# Nanobody replacements at the surface of a bacterial ASCH domain

A tryptophan in a loop, just ahead of a proline that begins a helix, was the landmark of this site on a bacterial ASCH domain-containing protein. All structures and effects on binding described here were computed predictions, not measurements.

Target sequence: MKSRTYTGINIQWPISEEITSGRKTIETRTYALPEKFLNQEMLLIETPGKSQAFKSRIVAIIKFVSSTEYKSKTEFYKDVSKHLVDKNSPWAWKDKKKYGWGVKVIKTFSPPIEFKGKKGIVYTKNISVDHWN

Starting nanobody, numbered sequentially rather than by an antibody scheme: DVQLVESGGGLVQPGGSLRLSCAASESLSPGVYLAWYRQGPGEQRELVAVINNRGFRSYADSVKGRFTISRDNAKNMVYLLMSNLRPEDTAVYYCNRLFGGPWGQGTQVTVSS

Modelled complex:
Amino acid sequence: MKSRTYTGINIQWPISEEITSGRKTIETRTYALPEKFLNQEMLLIETPGKSQAFKSRIVAIIKFVSSTEYKSKTEFYKDVSKHLVDKNSPWAWKDKKKYGWGVKVIKTFSPPIEFKGKKGIVYTKNISVDHWN
Amino acid sequence: DVQLVESGGGLVQPGGSLRLSCAASESLSPGVYLAWYRQGPGEQRELVAVINNRGFRSYADSVKGRFTISRDNAKNMVYLLMSNLRPEDTAVYYCNRLFGGPWGQGTQVTVSS
């Protein structure tokens, strides 16, 4: 058995599943990818949001490989096939800048690993996971 | 902008099946998700299934293997085929954009033992 320690990032179902399937290759945020996460393996923690009763769960190891500032609404929506954010999304282009974080899936967990997460946080440090296969 | 109208609910025995329909007033752009939600008595509304126009489908754990979401883009329709229904599936079912706007009246599904 081999165990490694990771930082996890919370992403709400079903957006998390679009990442693990490889359909969503850009995660969008209003800030640039922190340099400490660039090219670092992280856990994708799938959260239920307000619409579900399931507990948060670890579904994948991912890696953010780039951070691109979108210079305009037009430039942002040219990438809709990658980030899957349209004009009616809660994450649509508004007042703030948008950044695209290129994301790769390193490994998926099936079944997902149970995780006792905390609400109101985006990152969880020092998560130990056995992912040997 | 897009209006969504639910139909197809009814009374069914445990183990039975129903097919819900959701009519959209117009086609939607890539990356738009349509979803079925449900709200049981005294419960919060929960997301049941989601679909987009590029083949993505996903389900809440409670309905995986029993419910199937599908879409007919030519007719601007989304469907929820519910099989092997259980009393706990009793709820008003709503169709909406994922994380979307106003809720319609929904369609009642009652699974009576």

In the starting model, the binder's framework Leu47 lay against that tryptophan, target Trp13, and binder Asp61 formed a salt bridge with target Arg57. CDR2 faced the target helix bearing Pro14, Glu17 and Glu18, while CDR3 reached the target loop bearing Asn88, Pro90 and Trp91.

## 1. P30D

Binder Pro30, in CDR1, only grazed target Asp86. Against the starting design, P30D was predicted to make a better binder, and it was carried forward. Asp30 had no lasting contact with the target, so the contacts did not explain the gain. A polar, less constrained residue may have suited this loop position.

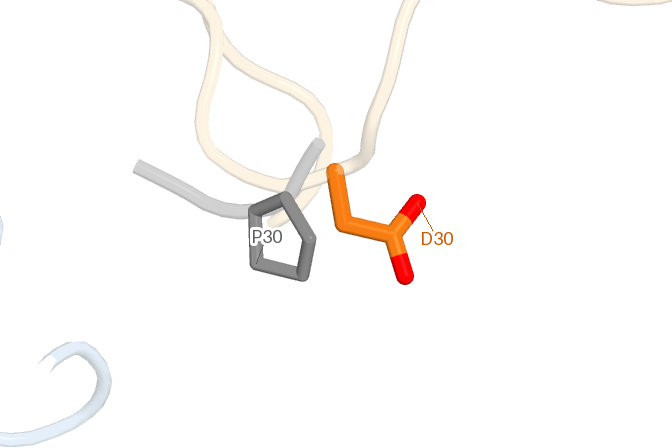
P30D is shown with the old side chain in gray and the new in orange, with no target residue (blue in other close-ups) near enough to draw. Throughout, dashed lines are the polar contacts of just the one model drawn; the discussion ignores those that don't recur across predictions.

## 2. N52P

N52P replaced a CDR2 asparagine that hydrogen-bonded to target Glu18. The mutant's predicted affinity came out far behind that of the best design so far, and Asn52 stayed. The binder could not be placed reliably on the target. Proline restricts the backbone and lacks an amide hydrogen, so it may have distorted CDR2.

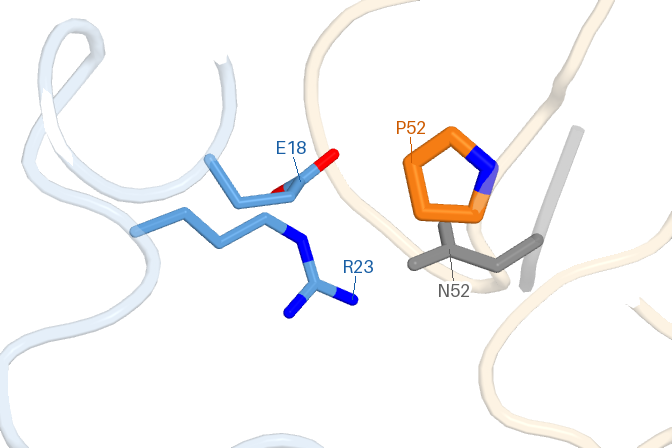
N52P is shown with target Glu18 and Arg23.

## 3. S58R

Binder Ser58, in CDR2, rested against target Trp13 and hydrogen-bonded to both it and Glu17. After S58R, modelled binding was sharply reduced, and serine was retained. Arg58 lay against both target residues and formed a salt bridge with Glu17, while binder Phe99 gained target Ile15. The charge pair apparently could not make up for the close hydrogen bonds of a small hydroxyl side chain.

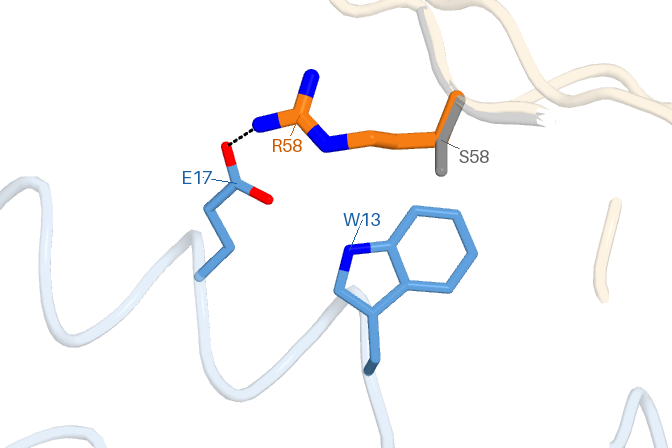
S58R is shown with target Trp13 and Glu17, the old binder laid onto the new pose.

## 4. N52T

N52T put threonine in place of the binder asparagine that hydrogen-bonded to target Glu18. The predicted grip tightened, and this mutant became the best design so far. Thr52 only brushed Glu18. Binder Tyr33 also lost its hydrogen bond to that glutamate, and binder Phe56 drew away from target Pro14 and Glu17. These losses did not explain the gain, though a beta-branched residue may have steadied CDR2.

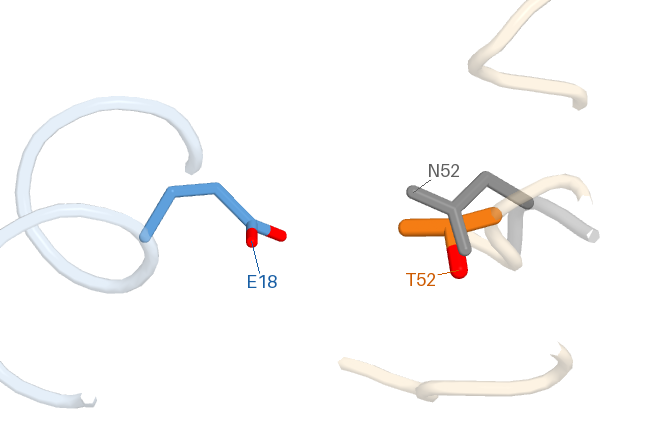
N52T is shown beside target Glu18.

## 5. F99R

Binder Phe99, in CDR3, nestled against target Gln12, Pro90 and Trp91. When F99R was examined, computed binding was greatly diminished, and the replacement was dropped. Arg99 still met Pro90 and Trp91 but lost Gln12, and the binder shifted. Binder Asn53 gained a hydrogen bond to target Asp86, but binder Val32 lost its packing and backbone hydrogen bond there, and binder Leu47 left target Pro14. The proline and tryptophan rings probably suited a neutral aromatic partner better than a flexible, charged one.

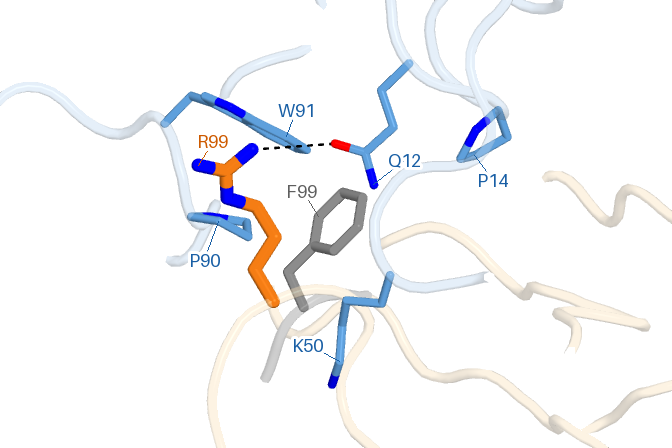
F99R is shown among target Gln12, Pro14, Lys50, Pro90 and Trp91.

## 6. F56H

Binder Phe56, in CDR2, leaned on target Arg23. F56H made about no difference to predicted complex formation, so phenylalanine stayed. His56 kept the same contact. Either flat ring can lie along an arginine side chain, which suggested that shape mattered more here than hydrophobicity.

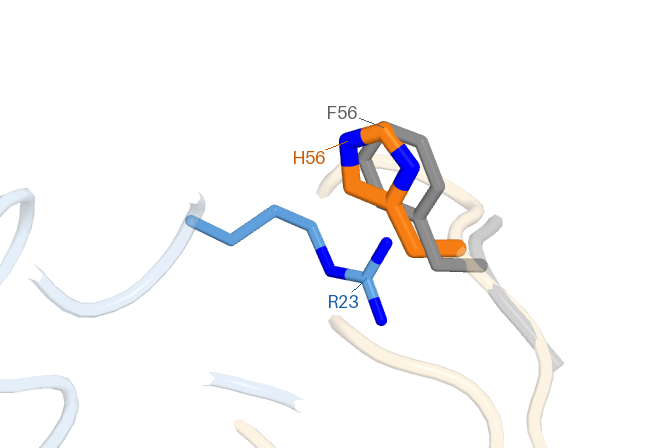
F56H is shown beside target Arg23.

## 7. V50L

Binder Val50, in CDR2, sat against target Pro14. Compared with the best design so far, V50L was predicted to leave a poorer binder, and it was not kept. Leu50 still touched Pro14, but binder Tyr33 lost contact with target Ile15. The longer side chain may have propped the neighboring surfaces apart.

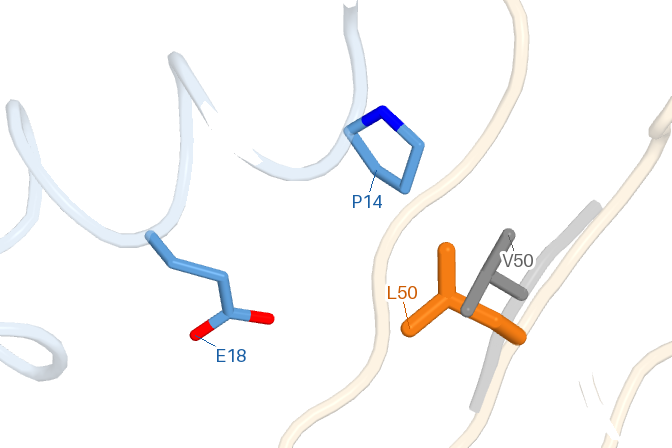
V50L is shown with target Pro14 and Glu18.

## 8. D30L

Binder Asp30 by now lightly touched target Asp86 and Asn88. The computed affinity of the D30L mutant came out behind that of the best design so far, and aspartate remained. Leu30 found no consistent partner on the target, so its hydrophobic surface was probably left exposed with nothing gained.

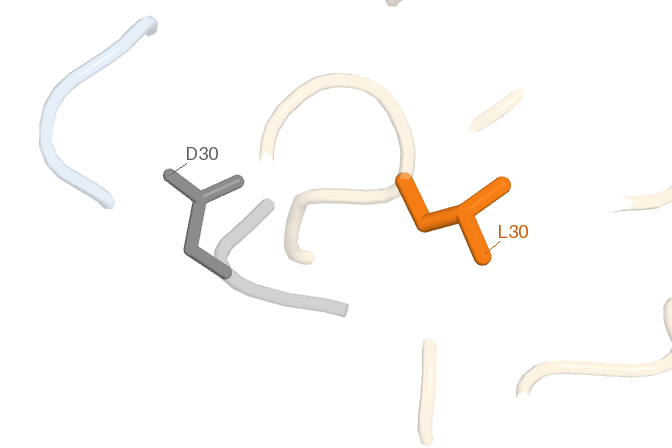
D30L is shown with the old binder laid onto the new pose and no target residue near enough to draw.

## 9. L98F

Binder Leu98, in CDR3, pressed on target Pro14. Predicted binding after L98F was much reduced, and leucine was retained. Phe98 kept that contact, and binder Phe56 regained target Glu17. However, binder Leu47, Arg97 and Phe99 lost target Pro14, Asn88 and Gln12, respectively. The rigid ring seemed to fit only at its neighbors' expense.

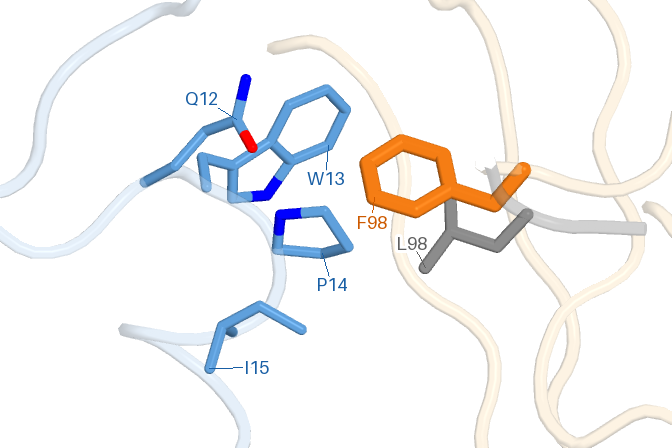
L98F is shown with target Gln12, Trp13, Pro14 and Ile15.

## 10. L98T

L98T swapped the same binder leucine, against target Pro14, for a smaller and more polar residue. The modelled grip loosened, and the replacement was set aside. Thr98 met target Asn88 and Ser89 instead. Binder Phe99 traded target Gln12 for Pro14, and binder Phe56 touched target Glu17. Threonine probably offered too little nonpolar bulk to fill leucine's place.

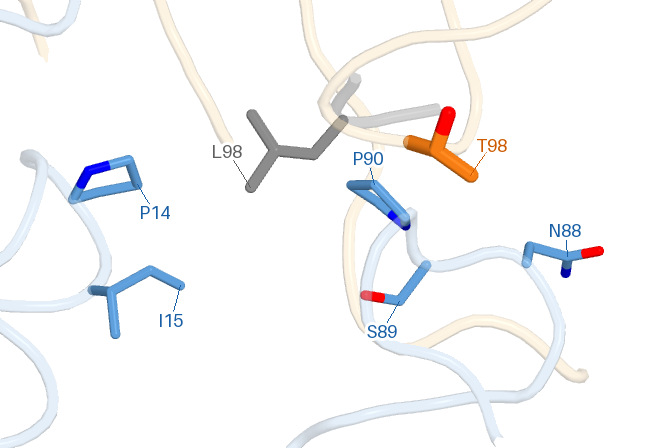
L98T is shown with target Pro14, Ile15, Asn88, Ser89 and Pro90.

## 11. D30F

D30F placed an aromatic ring where binder Asp30 skimmed target Asp86 and Asn88. Predicted binding was diminished by it, so Asp30 stayed. Phe30 scarcely reached Asn88, and binder Arg97 lost its contact with that residue. Aspartate had now outperformed proline, leucine and phenylalanine, consistent with an exposed rim position that preferred a polar side chain.

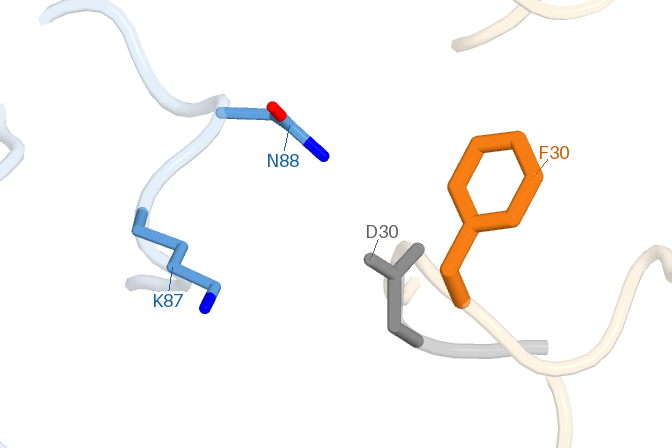
D30F is shown near target Lys87 and Asn88.

## 12. F56T

F56T removed the binder ring that lay along target Arg23. The predicted consequence for complex formation was a large loss, and the mutant was discarded. Thr56 still touched Arg23, while binder Tyr33 recovered its hydrogen bond to target Glu18 and lost target Ile15. A short, branched side chain probably covered the arginine less well than a ring.

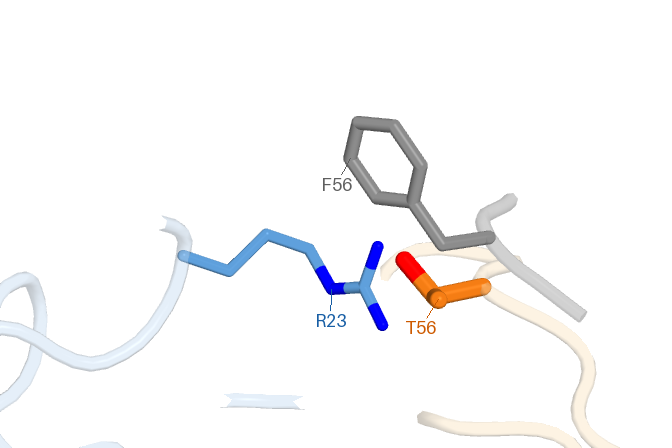
F56T is shown beside target Arg23.

## 13. F56S

F56S put a still smaller residue in place of binder Phe56, the partner of target Arg23. Against the best design so far, it was predicted to give a poorer binder and was not adopted. Ser56 both touched Arg23 and hydrogen-bonded to it. That bond may have softened the loss relative to threonine, but it apparently could not replace a flat ring.

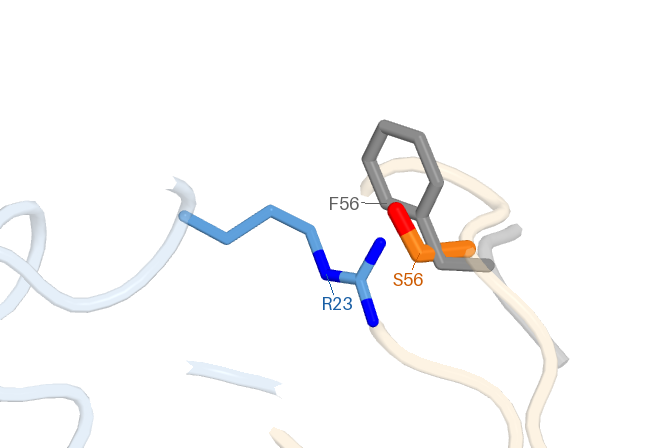
F56S is shown beside target Arg23.

## 14. L98W

L98W introduced the largest side chain where binder Leu98 met target Pro14. Its expected affinity came out far behind that of the best design so far, and leucine again remained. Trp98 spread over target Gln12, Trp13, Pro14, Ile15 and Trp91, and the pose moved. Binder Gln44 reached target Gln52, but binder Tyr33, Leu47 and Arg97 lost their packing against target Glu18, Pro14 and Asn88, respectively. As with phenylalanine, extra bulk seemed to unseat the wider interface, however much the new residue itself touched.

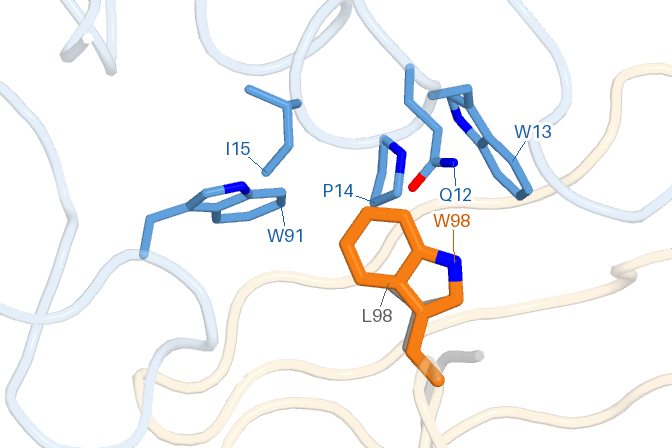
L98W is shown with target Gln12, Trp13, Pro14, Ile15 and Trp91, the old binder laid onto the new pose.

## 15. Y33L

Binder Tyr33, in CDR1, lay across target Ile15 and Glu18. After Y33L, computed binding was severely reduced, and the replacement was rejected. No dependable pose emerged, so the new contacts could not be read. Leucine may have lacked the reach and flat face needed to span these helix residues.

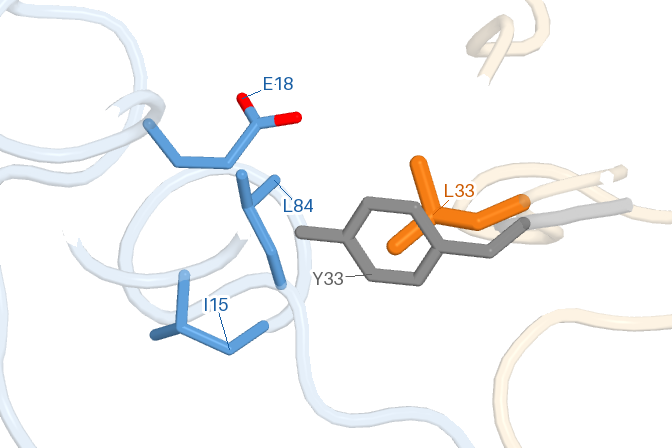
Y33L is shown with target Ile15, Glu18 and Leu84.

## 16. G31V

G31V added a branched side chain to a CDR1 glycine that made only glancing contact with target Asp86. The predicted grip was thereby tightened, and the replacement joined P30D+N52T. Val31 still only grazed Asp86, but binder Tyr33 now reached target Leu84. The benefit may have been indirect, with valine restricting a flexible loop and positioning the nearby ring.

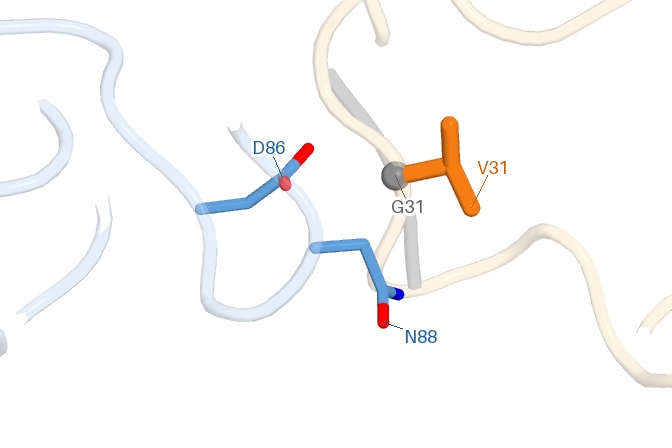
G31V is shown with target Asp86 and Asn88.

## 17. Y33F

Y33F removed the hydroxyl from binder Tyr33, which touched target Ile15, Glu18 and Leu84. Modelled binding was enhanced over the best design so far, and the replacement was kept. Phe33 held the same contacts. The hydrogen bond to Glu18 had already disappeared with N52T, so the gain may have come from shedding an unpaired polar group near nonpolar side chains while keeping the ring.

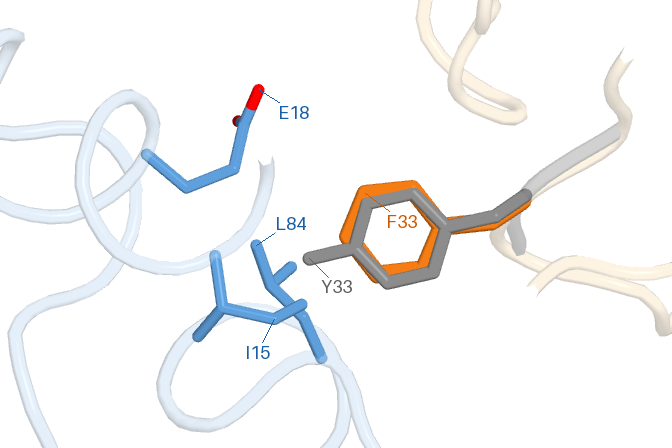
Y33F is shown with target Ile15, Glu18 and Leu84.

## The resulting design and what the target wanted

The best design overall was P30D+G31V+Y33F+N52T. It was predicted to bind far better than the starting nanobody, and its interface was modelled with confidence.

Final sequence: DVQLVESGGGLVQPGGSLRLSCAASESLSDVVFLAWYRQGPGEQRELVAVITNRGFRSYADSVKGRFTISRDNAKNMVYLLMSNLRPEDTAVYYCNRLFGGPWGQGTQVTVSS

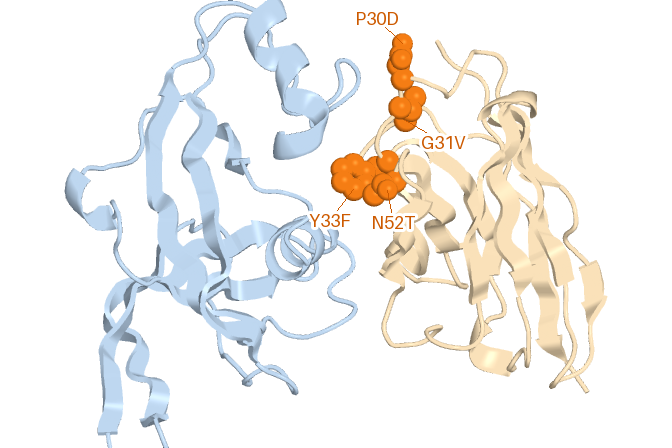
The whole final complex is shown with the target in pale blue, the binder in pale orange and the side chains that differ from the start as orange spheres.

The predictions favored modest aliphatic side chains around target Pro14, namely binder Val50 and Leu98, with rings on either side. Binder position 33 did best as phenylalanine against target Ile15, Glu18 and Leu84. Binder Phe99 suited the target patch of Gln12, Ile15, Pro90 and Trp91, and binder position 56 accepted phenylalanine or histidine against target Arg23.

They also favored a small hydroxyl side chain at binder position 58, hydrogen-bonded to target Trp13 and Glu17. Binder Asp30, Val31 and Thr52 helped with little direct contact, possibly through solvation or loop shape. The final interface also paired binder Val32 with target Leu84 and Asp86, binder Leu47 with target Trp13 and Pro14, binder Asp61 with target Arg57, and binder Arg97 with target Asn88, though no replacements were tried at those positions.

On the binder, the predictions disfavored extra bulk at 50 or 98, threonine at 98, loss of the ring at 33 or 56, arginine at 58 or 99, proline at 52 and large hydrophobic residues at 30. Overall, they favored preserving the fit around target Trp13, Pro14 and Ile15 over adding a salt bridge or hydrogen bond at its expense.